# Editing a nanobody against a mycobacterial phosphatidylethanolamine-binding protein

The starting design is a 117-residue nanobody that sits along a strand of its target, a phosphatidylethanolamine-binding family protein from Mycobacterium. Structures and binding changes here all come from computation, not from experiments.

Target: MPPPLRWENVPPGTESLALVVDDPDAPAGLYVHWVVTGIPPSTTGIGDGPLPQGASVSLNSAGKAEYFGPCPPAGTGVHHYRFQLYALNQPLTLASSTPAREATETIAKAATAEARIVGLFGG

Starting nanobody: QVQLQESGGGLVQPGGSLRLSCAASGFTFSDHGMRWYRQAPGEEREFVAFISLEGIYTNYADSVKGRFTISRDNGKNTLYLQMNSLKPEDTAVYFCVANNFVRGESWGQGTQVTVSS

Predicted starting complex, target first:
């Protein structure tokens, strides 16, 4: 279950938001835990209930259209879980079958604002 | 505290070039996509360019595409805007912007670019 996320100050002209949660410290390299698109620009938070109407979850690195929570393997040290919010000046809603790499690249190419928060797990 | 300091503005003839810089401090620069905006007298602020936090992806307003190039150096905490083929309609105060969806947008003081013969 994802942690509650809150935000504000969505730039004027934003048509949709996207959220990518990943872990660059995973043993096999970058691991995508959650990809959400189609978040309405009026949204100020996510995580404690159903996703906003219109939002879609694409595949994580495990090939599932869901949130895969932090569970770093024992003895692998501290993992940096990155919560990355994107603002897009166009609607973007990706299919639930969209692979993690394709989804994150599509979001990044379309973004006009981006910020990251880091959570620490393990260690 | 967040600080954004633009420099490199000035007076230039049409067809000329300028390179703007924005020195950033007081936050983790590499955790933020960065933007340039501009504001001409009597106009609202206008989006110019965006660069992703790692510098790989960029987006431009149609009015500057092909003429302006945004770049960043995360080792120096600096954002750049290379402006080529300048036109009188590019005359504006140019602002460097960092968005923090929790704390809000941080804006520099701006640097004046004037394009006139």
């Amino acid at each position: 279950m994802p942690p509650p996320l809150r935000w504000e100050n969505v730039p004027p002209g934003t048509e949709s938001l996207a959220l990518v949660v990943d872990d660059p410290d995973a043993p096999a390299g970058l691991y995508v835990h959650w990809v959400v698109t189609g978040i309405p620009p009026s949204t100020t938070g996510i995580g404690d209930g159903p996703l906003p109407q219109g939002a879609s979850v694409s595949l994580n690195s495990a090939g599932k259209a869901e949130y895969f929570g932090p569970c770093p393997p024992a003895g692998t040290g501290v993992h940096h879980y990155r919560f990355q919010l994107y603002a897009l000046n166009q609607p973007l809603t990706l299919a639930s079958s969209t692979p993690a790499r394709e989804a994150t690249e599509t979001i990044a190419k379309a973004a006009t604002a981006e910020a990251r928060i880091v959570g620490l797990f393990g260690g | 505290q967040v600080q954004l300091q633009e420099s490199g503005g000035g007076l230039v003839q049409p067809g000329g070039s300028l390179r703007l810089s924005c020195a950033a401090s007081g936050f983790t620069f590499s955790d933020h996509g960065m933007r340039w905006y501009r504001q001409a007298p009597g106009e609202e602020r206008e989006f110019v360019a965006f660069i992703s936090l790692e510098g790989i992806y960029t987006n431009y307003a149609d009015s500057v595409k092909g003429r302006f190039t945004i770049s960043r150096d995360n080792g120096k905490n600096t954002l750049y805007l290379q402006m080529n083929s300048l036109k009188p309609e590019d005359t504006a105060v140019y602002f460097c912007v960092a968005n923090n969806f929790v704390r809000g947008e941080s804006w520099g003081q701006g640097t004046q670019v004037t394009v006139s013969s």

Numbering runs sequentially along each chain, without an antibody scheme. The nanobody's CDR1 makes backbone hydrogen bonds to target strand residues Glu114 and Arg116. CDR2 covers that strand and the neighboring helix at Ala108 and Lys109, while CDR3 reaches the target's Glu8–Pro11 loop.

Every edit is to the nanobody, and each mutant is compared with the template, the best design so far.

## Gly33→Ser

Gly33 pairs its backbone with that of target Glu114. The Gly33→Ser mutant is a weaker predicted binder, so the template stays.

Serine packs on target Ala113 and Glu114 and still bonds to the latter's backbone. Despite some new contacts elsewhere, binder Asp31 loses its backbone bond and packing with target Arg116. Even a small side chain may push CDR1 out of place.

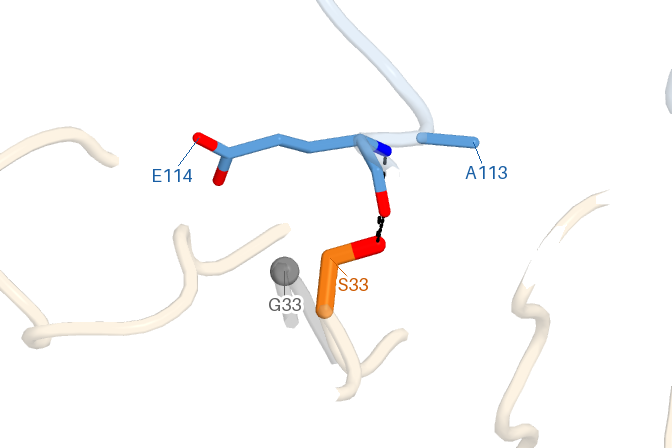
Gly33→Ser beside target Ala113 and Glu114, with the old side chain gray, the new one orange and target residues blue. Here and below, any dashes link polar atoms that lie close in one sampled model; the discussion ignores those that don't recur across predictions.

## Asp31→Asn, Phe50→Ile and Tyr57→Phe

Asp31 forms a salt bridge with target Arg116, Phe50 lies across target Ala111–Glu114, and Tyr57 rests on the helix. With these edits, predicted affinity falls sharply.

No reliable pose emerges. A charge, a broad ring and a hydroxyl disappear together, so their effects cannot be separated.

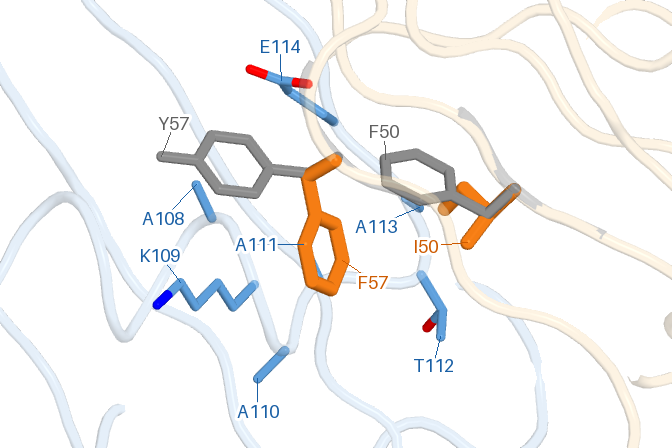
Phe50→Ile and Tyr57→Phe overlaid on the template's pose, beside target Ala108–Glu114.

## Asp31→Phe and His32→Lys

Asp31 touches target Arg116 through both backbone and side chain, while His32 grazes target Glu114 and Ala115. Introducing this pair leaves predicted binding about the same, and the template is unchanged.

Phe31 keeps the backbone bond and packs on target Arg116 and Val118; Lys32 stays peripheral. Nonpolar packing may make up for the lost salt bridge.

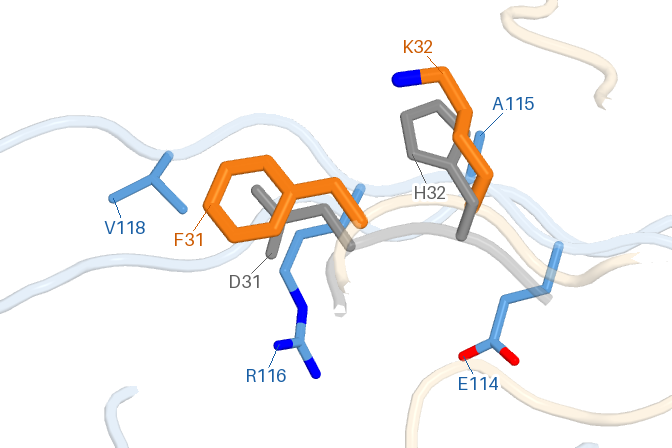
Asp31→Phe and His32→Lys with target Glu114, Ala115, Arg116 and Val118.

## Ser30→Gln and Tyr57→Ser

Ser30 only brushes target Arg116, whereas Tyr57 leans on target Ala108 and Lys109. The mutant's complex is predicted to be looser than the template's.

Its pose is uncertain. Serine is probably too short to replace the ring against the helix, although Gln30 could also contribute.

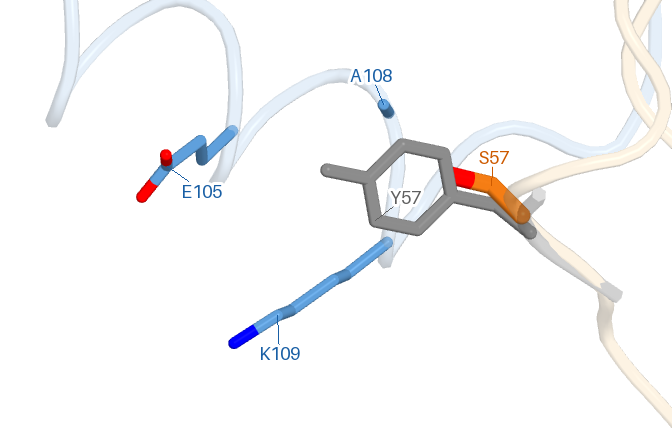
Tyr57→Ser near target Glu105, Ala108 and Lys109.

## Gly33→Val, Asn59→Arg and Asn99→Leu

Gly33 bonds to target Glu114, Asn59 bonds to the backbone of target Lys109 and Ala111, and Asn99 makes only glancing contact. Once these edits are introduced, the modelled interaction weakens greatly.

The nanobody has no dependable placement. Valine may crowd the strand, as serine seemed to, but either other edit could share the blame.

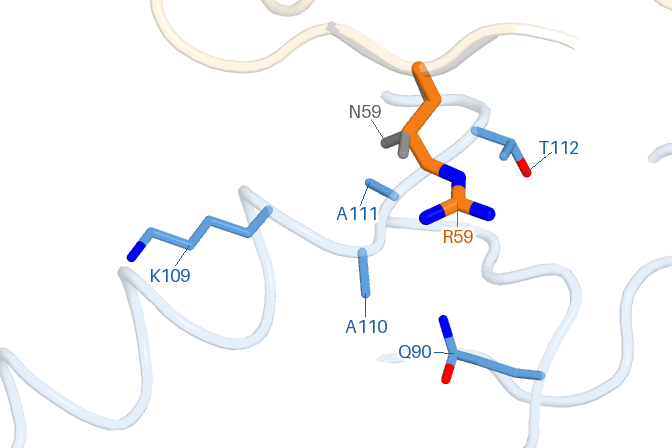
Asn59→Arg superimposed on the template's pose, near target Lys109–Thr112.

## Asp31→Phe, Asn99→Ser and Gly104→Lys

Asp31 pairs with target Arg116, Asn99 skims the target's strand and loop, and Gly104 grazes target Asn9. This mutant is a stronger predicted binder and becomes the template, carrying all three edits.

Phe31 again reaches target Val118, while Ser99 and Lys104 make little contact. Elsewhere, binder Glu54 gains a salt bridge to target Arg82, Phe101 packs on target Ala113, and Arg103 gains a backbone hydrogen bond to target Asn9. The loops may seat better, though no single edit can take the credit.

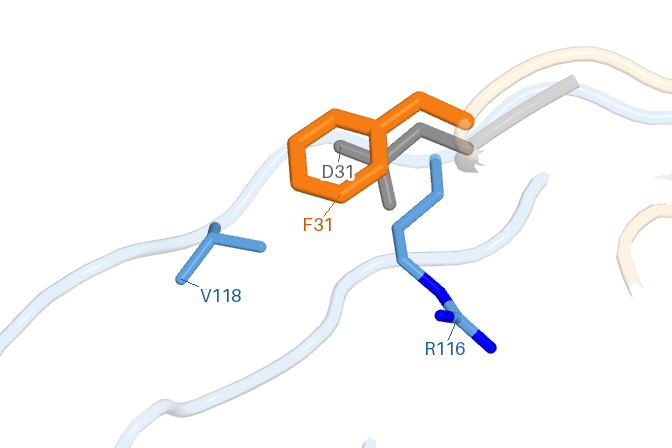
Asp31→Phe against target Arg116 and Val118.

## His32→Lys and Ser52→Gly

Both old residues sit at the fringe of target Glu114. Where these edits are made, predicted affinity climbs, and both join the template.

The new residues hardly touch Glu114 either, and binder Glu54 loses its salt bridge to target Arg82. The contacts do not explain the gain.

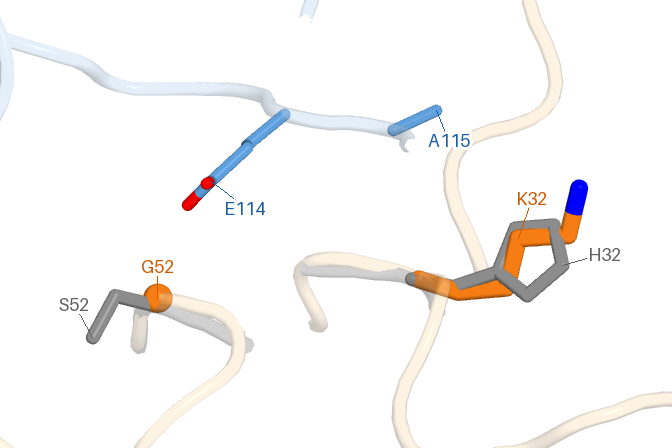
His32→Lys and Ser52→Gly near target Glu114 and Ala115.

## Asn59→Tyr and Lys104→Gln

Asn59 hydrogen-bonds to the target backbone at the helix's end, and Lys104 brushes target Asn9. Introducing these edits lowers predicted binding steeply.

No convincing pose remains. A bulky tyrosine probably cannot reproduce the bonds of a short amide, but the lost charge at 104 may matter too.

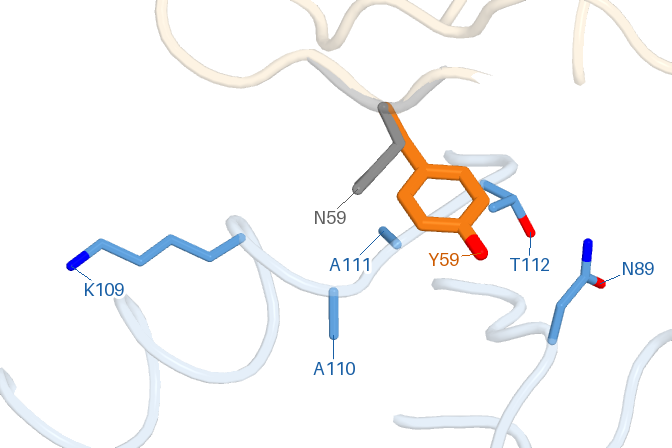
Asn59→Tyr laid onto the template's pose, near target Asn89 and Lys109–Thr112.

## Gly33→Ala, Leu53→Lys and Tyr57→Phe

Gly33 and Leu53 both bond through their backbones to target Glu114. Leu53 also packs on target Glu114 and Arg116, and Tyr57 on the helix. The mutant's modelled complex is likely far looser.

Its placement is unresolved. Crowding at 33, a positive charge beside target Arg116 and the missing hydroxyl are all possible causes.

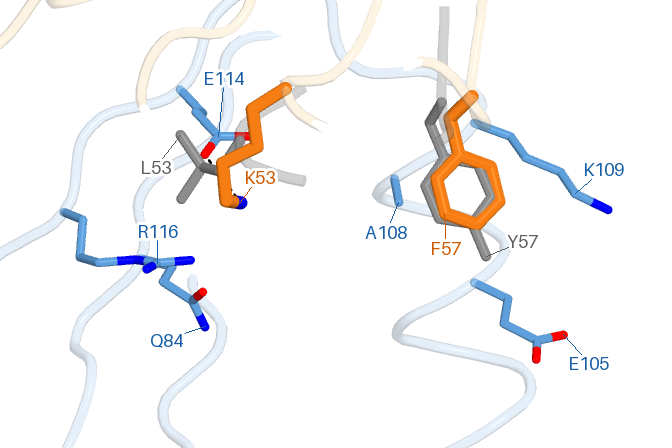
Leu53→Lys and Tyr57→Phe with target Ala108, Lys109, Glu114 and Arg116.

## Ser99→Asn

Ser99 makes only faint contact with target Ala113–Ala115. Once the original asparagine is restored, the predicted interaction strengthens, and this becomes the template.

Asn99 now packs on target Ala113 and bonds to the backbone of Glu114, which it did not do in the starting design. Binder Arg35 also gains hydrogen bonds to target Thr112. The longer amide seems to reach the strand better in these altered surroundings, suggesting that serine was a passenger in the earlier gain.

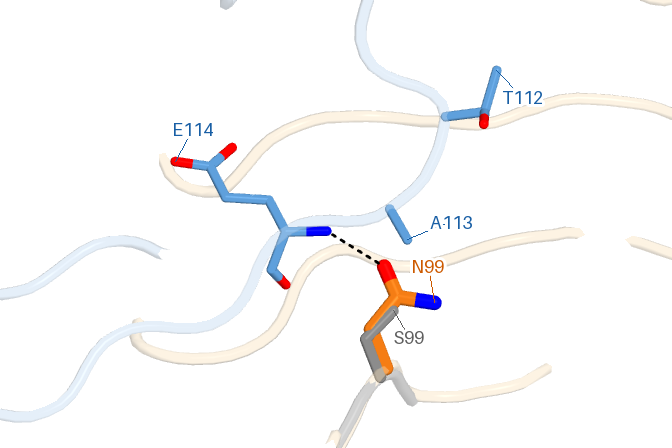
Ser99→Asn beside target Thr112, Ala113 and Glu114.

## Ser30→Leu, Phe50→Leu and Phe101→Ala

Ser30 is peripheral, and Phe50 covers target Ala111–Glu114. Phe101 nestles among target Val10, Pro11, Leu85, Ala87 and Ala113–Ala115, its backbone bonded to Glu8. This mutant is a much weaker predicted binder.

It finds no trustworthy pose. Removing both rings probably strips away much of the buried nonpolar surface.

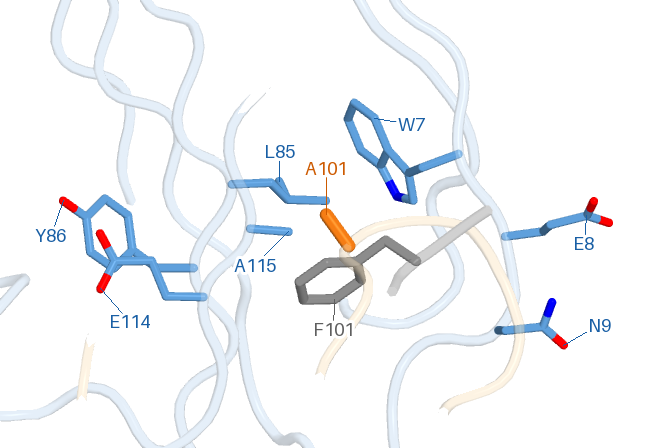
Phe101→Ala overlaid on the template's pose, near target Trp7–Asn9, Leu85 and Ala115.

## Arg103→Leu

Arg103 makes a backbone hydrogen bond to target Asn9. Where leucine replaces it, computed affinity drops a long way.

That bond survives, but binder Arg35 loses its bonds to target Thr112. Arginine may help position CDR3 or complement nearby target Glu8, although the local contacts do not account for so large a loss.

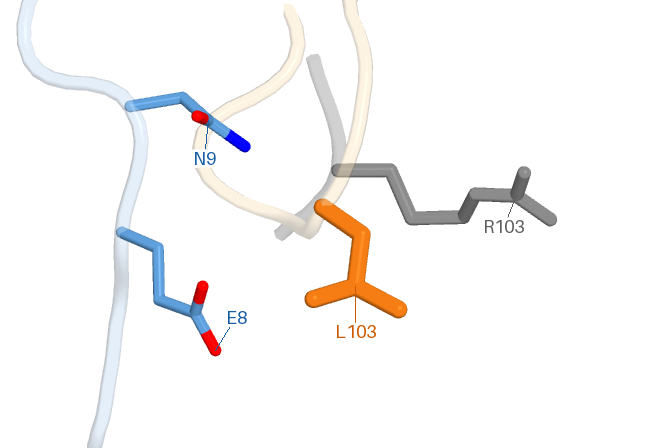
Arg103→Leu next to target Glu8 and Asn9.

## Glu54→Gly and Phe101→Gly

In this template, Glu54 forms a salt bridge with target Arg116, and Phe101 fills the nonpolar patch between loop and strand. Introducing both glycines is expected to lower binding severely.

The pose becomes unreliable. Both side-chain contacts are necessarily lost, and the loops may also grow floppier.

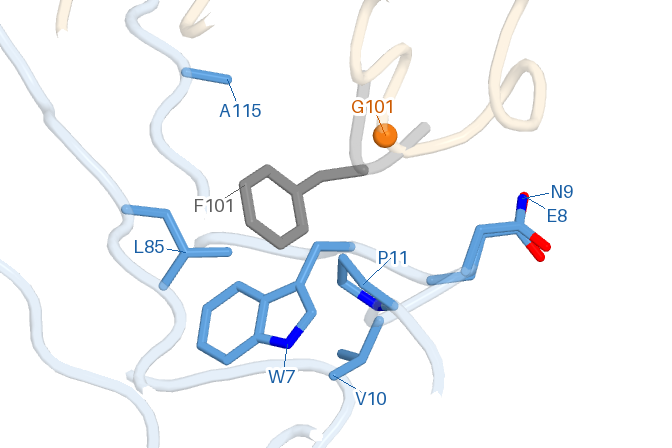
Phe101→Gly placed on the template's pose, near target Trp7–Pro11, Leu85 and Ala115.

## Tyr57→Asp and Arg103→Trp

Tyr57 packs on the target's helix, and Arg103 bonds to target Asn9. The complex bearing these edits is predicted to be much looser.

There is no clear pose to inspect. Replacing Arg103 alone was already costly, so the effect of Asp57 is unknown.

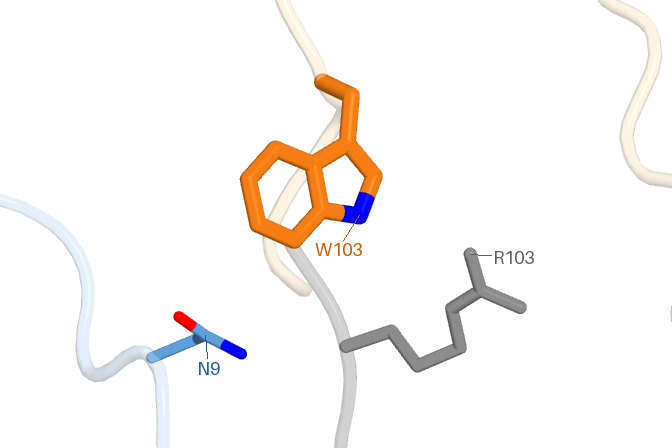
Arg103→Trp superimposed on the template's pose, beside target Asn9.

## Tyr57→Arg

Tyr57 lies against target Ala108 and Lys109. Once arginine is introduced, the computed interaction weakens drastically.

No credible pose is found, and here one edit is responsible. A flat ring probably suits the alanine and the lysine's hydrocarbon stem better than a flexible chain that brings positive charge near Lys109.

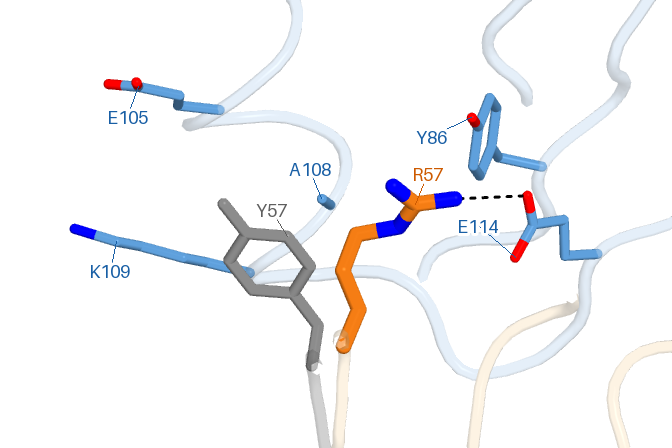
Tyr57→Arg near target Glu105, Ala108 and Lys109.

## Phe31→Trp, Phe50→Asn and Phe101→Tyr

These phenylalanines cover, respectively, target Arg116 and Val118, the Ala111–Glu114 stretch, and the patch around Leu85. The mutant is a far weaker predicted binder.

It cannot be placed with confidence. Asn50 gives up nonpolar packing, and the larger rings at 31 and 101 may fit poorly, but their separate costs are unknown.

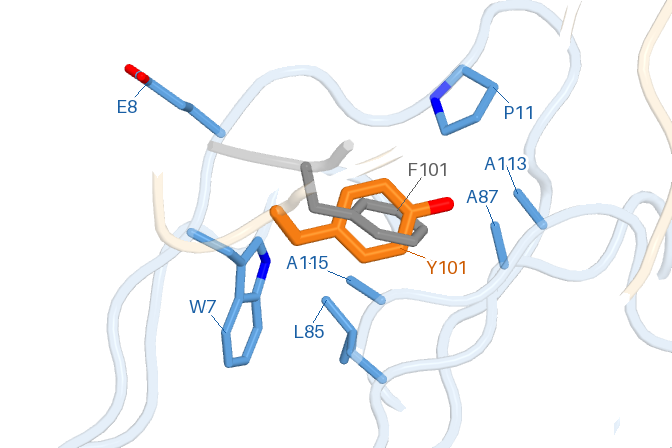
Phe101→Tyr among target Trp7, Pro11, Leu85, Ala87, Ala113 and Ala115.

## Asn99→Asp

Asn99 packs on target Ala113 and bonds to the backbone of Glu114. With aspartate here, predicted affinity plunges.

Asp99 retains both kinds of contact and also packs on Glu114. However, binder Phe31 leaves target Val118, and Arg35 loses its bonds to target Thr112. Because the shape hardly changes, a negative charge beside Glu114 is the likely problem.

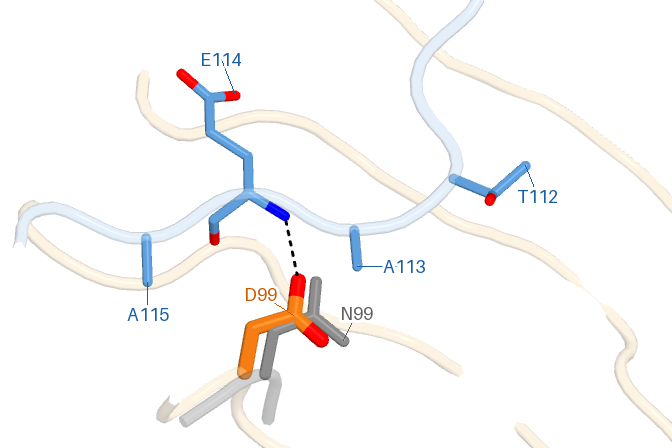
Asn99→Asp beside target Thr112–Ala115.

## Phe31→Asp and Gly33→Ser

Phe31 covers target Arg116 and Val118, while Gly33 pairs with target Glu114. Introducing these edits lowers modelled binding heavily.

Ser33 packs on the strand, but Asp31 holds no consistent contact. Binder Asn99 gains a bond to target Asn9 while losing its packing on Ala113. This echoes Gly33→Ser alone, suggesting that serine again displaces residue 31.

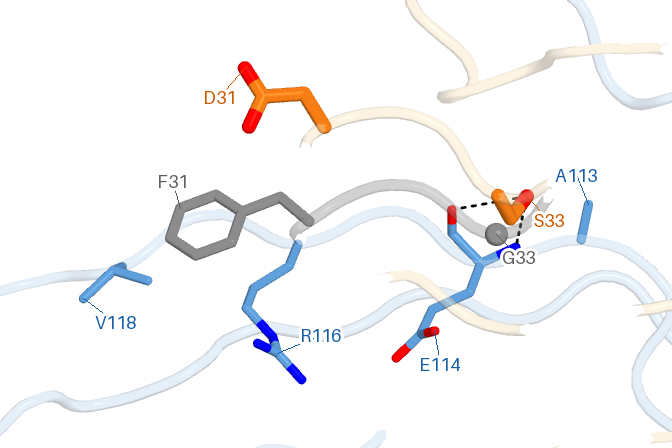
Phe31→Asp and Gly33→Ser with target Ala113, Glu114, Arg116 and Val118.

## Phe31→Ile and Asn99→Ala

Phe31 reaches target Arg116 and Val118, and Asn99 holds target Ala113 and Glu114. The mutant's complex is predicted to be far looser than the template's.

Ile31 keeps Arg116 but misses Val118, and Ala99 scarcely reaches the strand. Binder Arg35 loses its bonds to target Thr112, although Glu54 regains target Arg82. Both replacements may simply be too short.

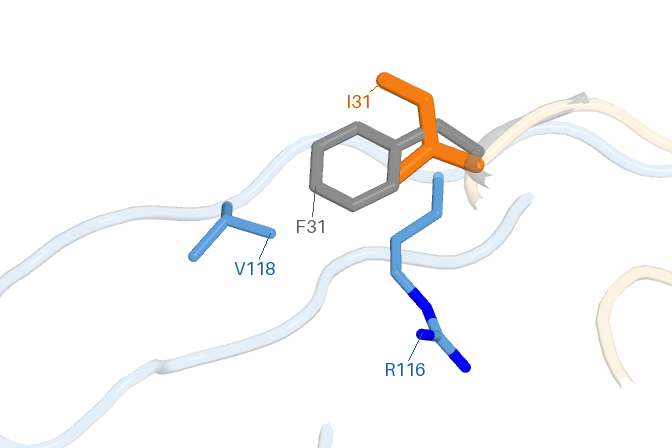
Phe31→Ile by target Arg116 and Val118.

## The resulting design

The best design is the template produced by Ser99→Asn. It differs from the start by Asp31→Phe, His32→Lys, Ser52→Gly and Gly104→Lys, and is predicted to bind far better, with a confidently modelled interface.

Best nanobody: QVQLQESGGGLVQPGGSLRLSCAASGFTFSFKGMRWYRQAPGEEREFVAFIGLEGIYTNYADSVKGRFTISRDNGKNTLYLQMNSLKPEDTAVYFCVANNFVRKESWGQGTQVTVSS

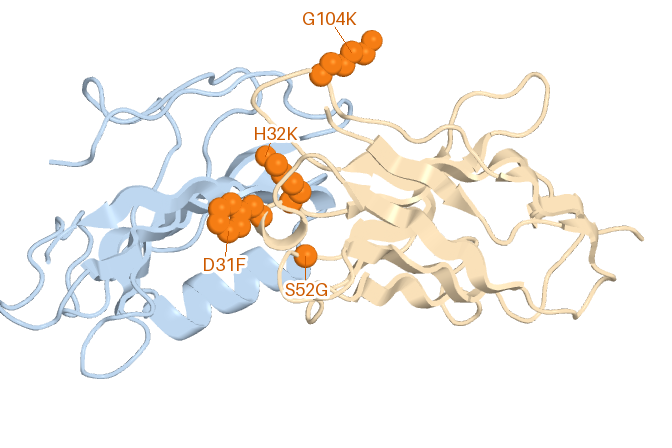
The whole complex, with the target pale blue, the binder pale orange and side chains that differ from the start as orange spheres.

## What this target wants

The predictions favor a binder that hugs the target's Thr112–Arg116 strand. Backbone bonds come from binder positions 31, 33 and 53, with glycine preferred at 33. Asn99 supplies a neutral amide to the strand, Arg35 bonds to target Thr112, and Glu54 pairs with target Arg116. Asn59 holds the target backbone at the helix's end.

Around these bonds, the models favor rings: Tyr57 on the helix, Phe50 across the strand, Phe101 in the patch around target Leu85, and Phe31 reaching target Val118. Support for the phenylalanines rests on their contacts and on combined edits, so their individual contributions remain uncertain.

Single edits give the clearest warnings. The predictions argue against even a small side chain at 33, arginine at 57, serine or a negative charge at 99, and trading Arg103 for leucine.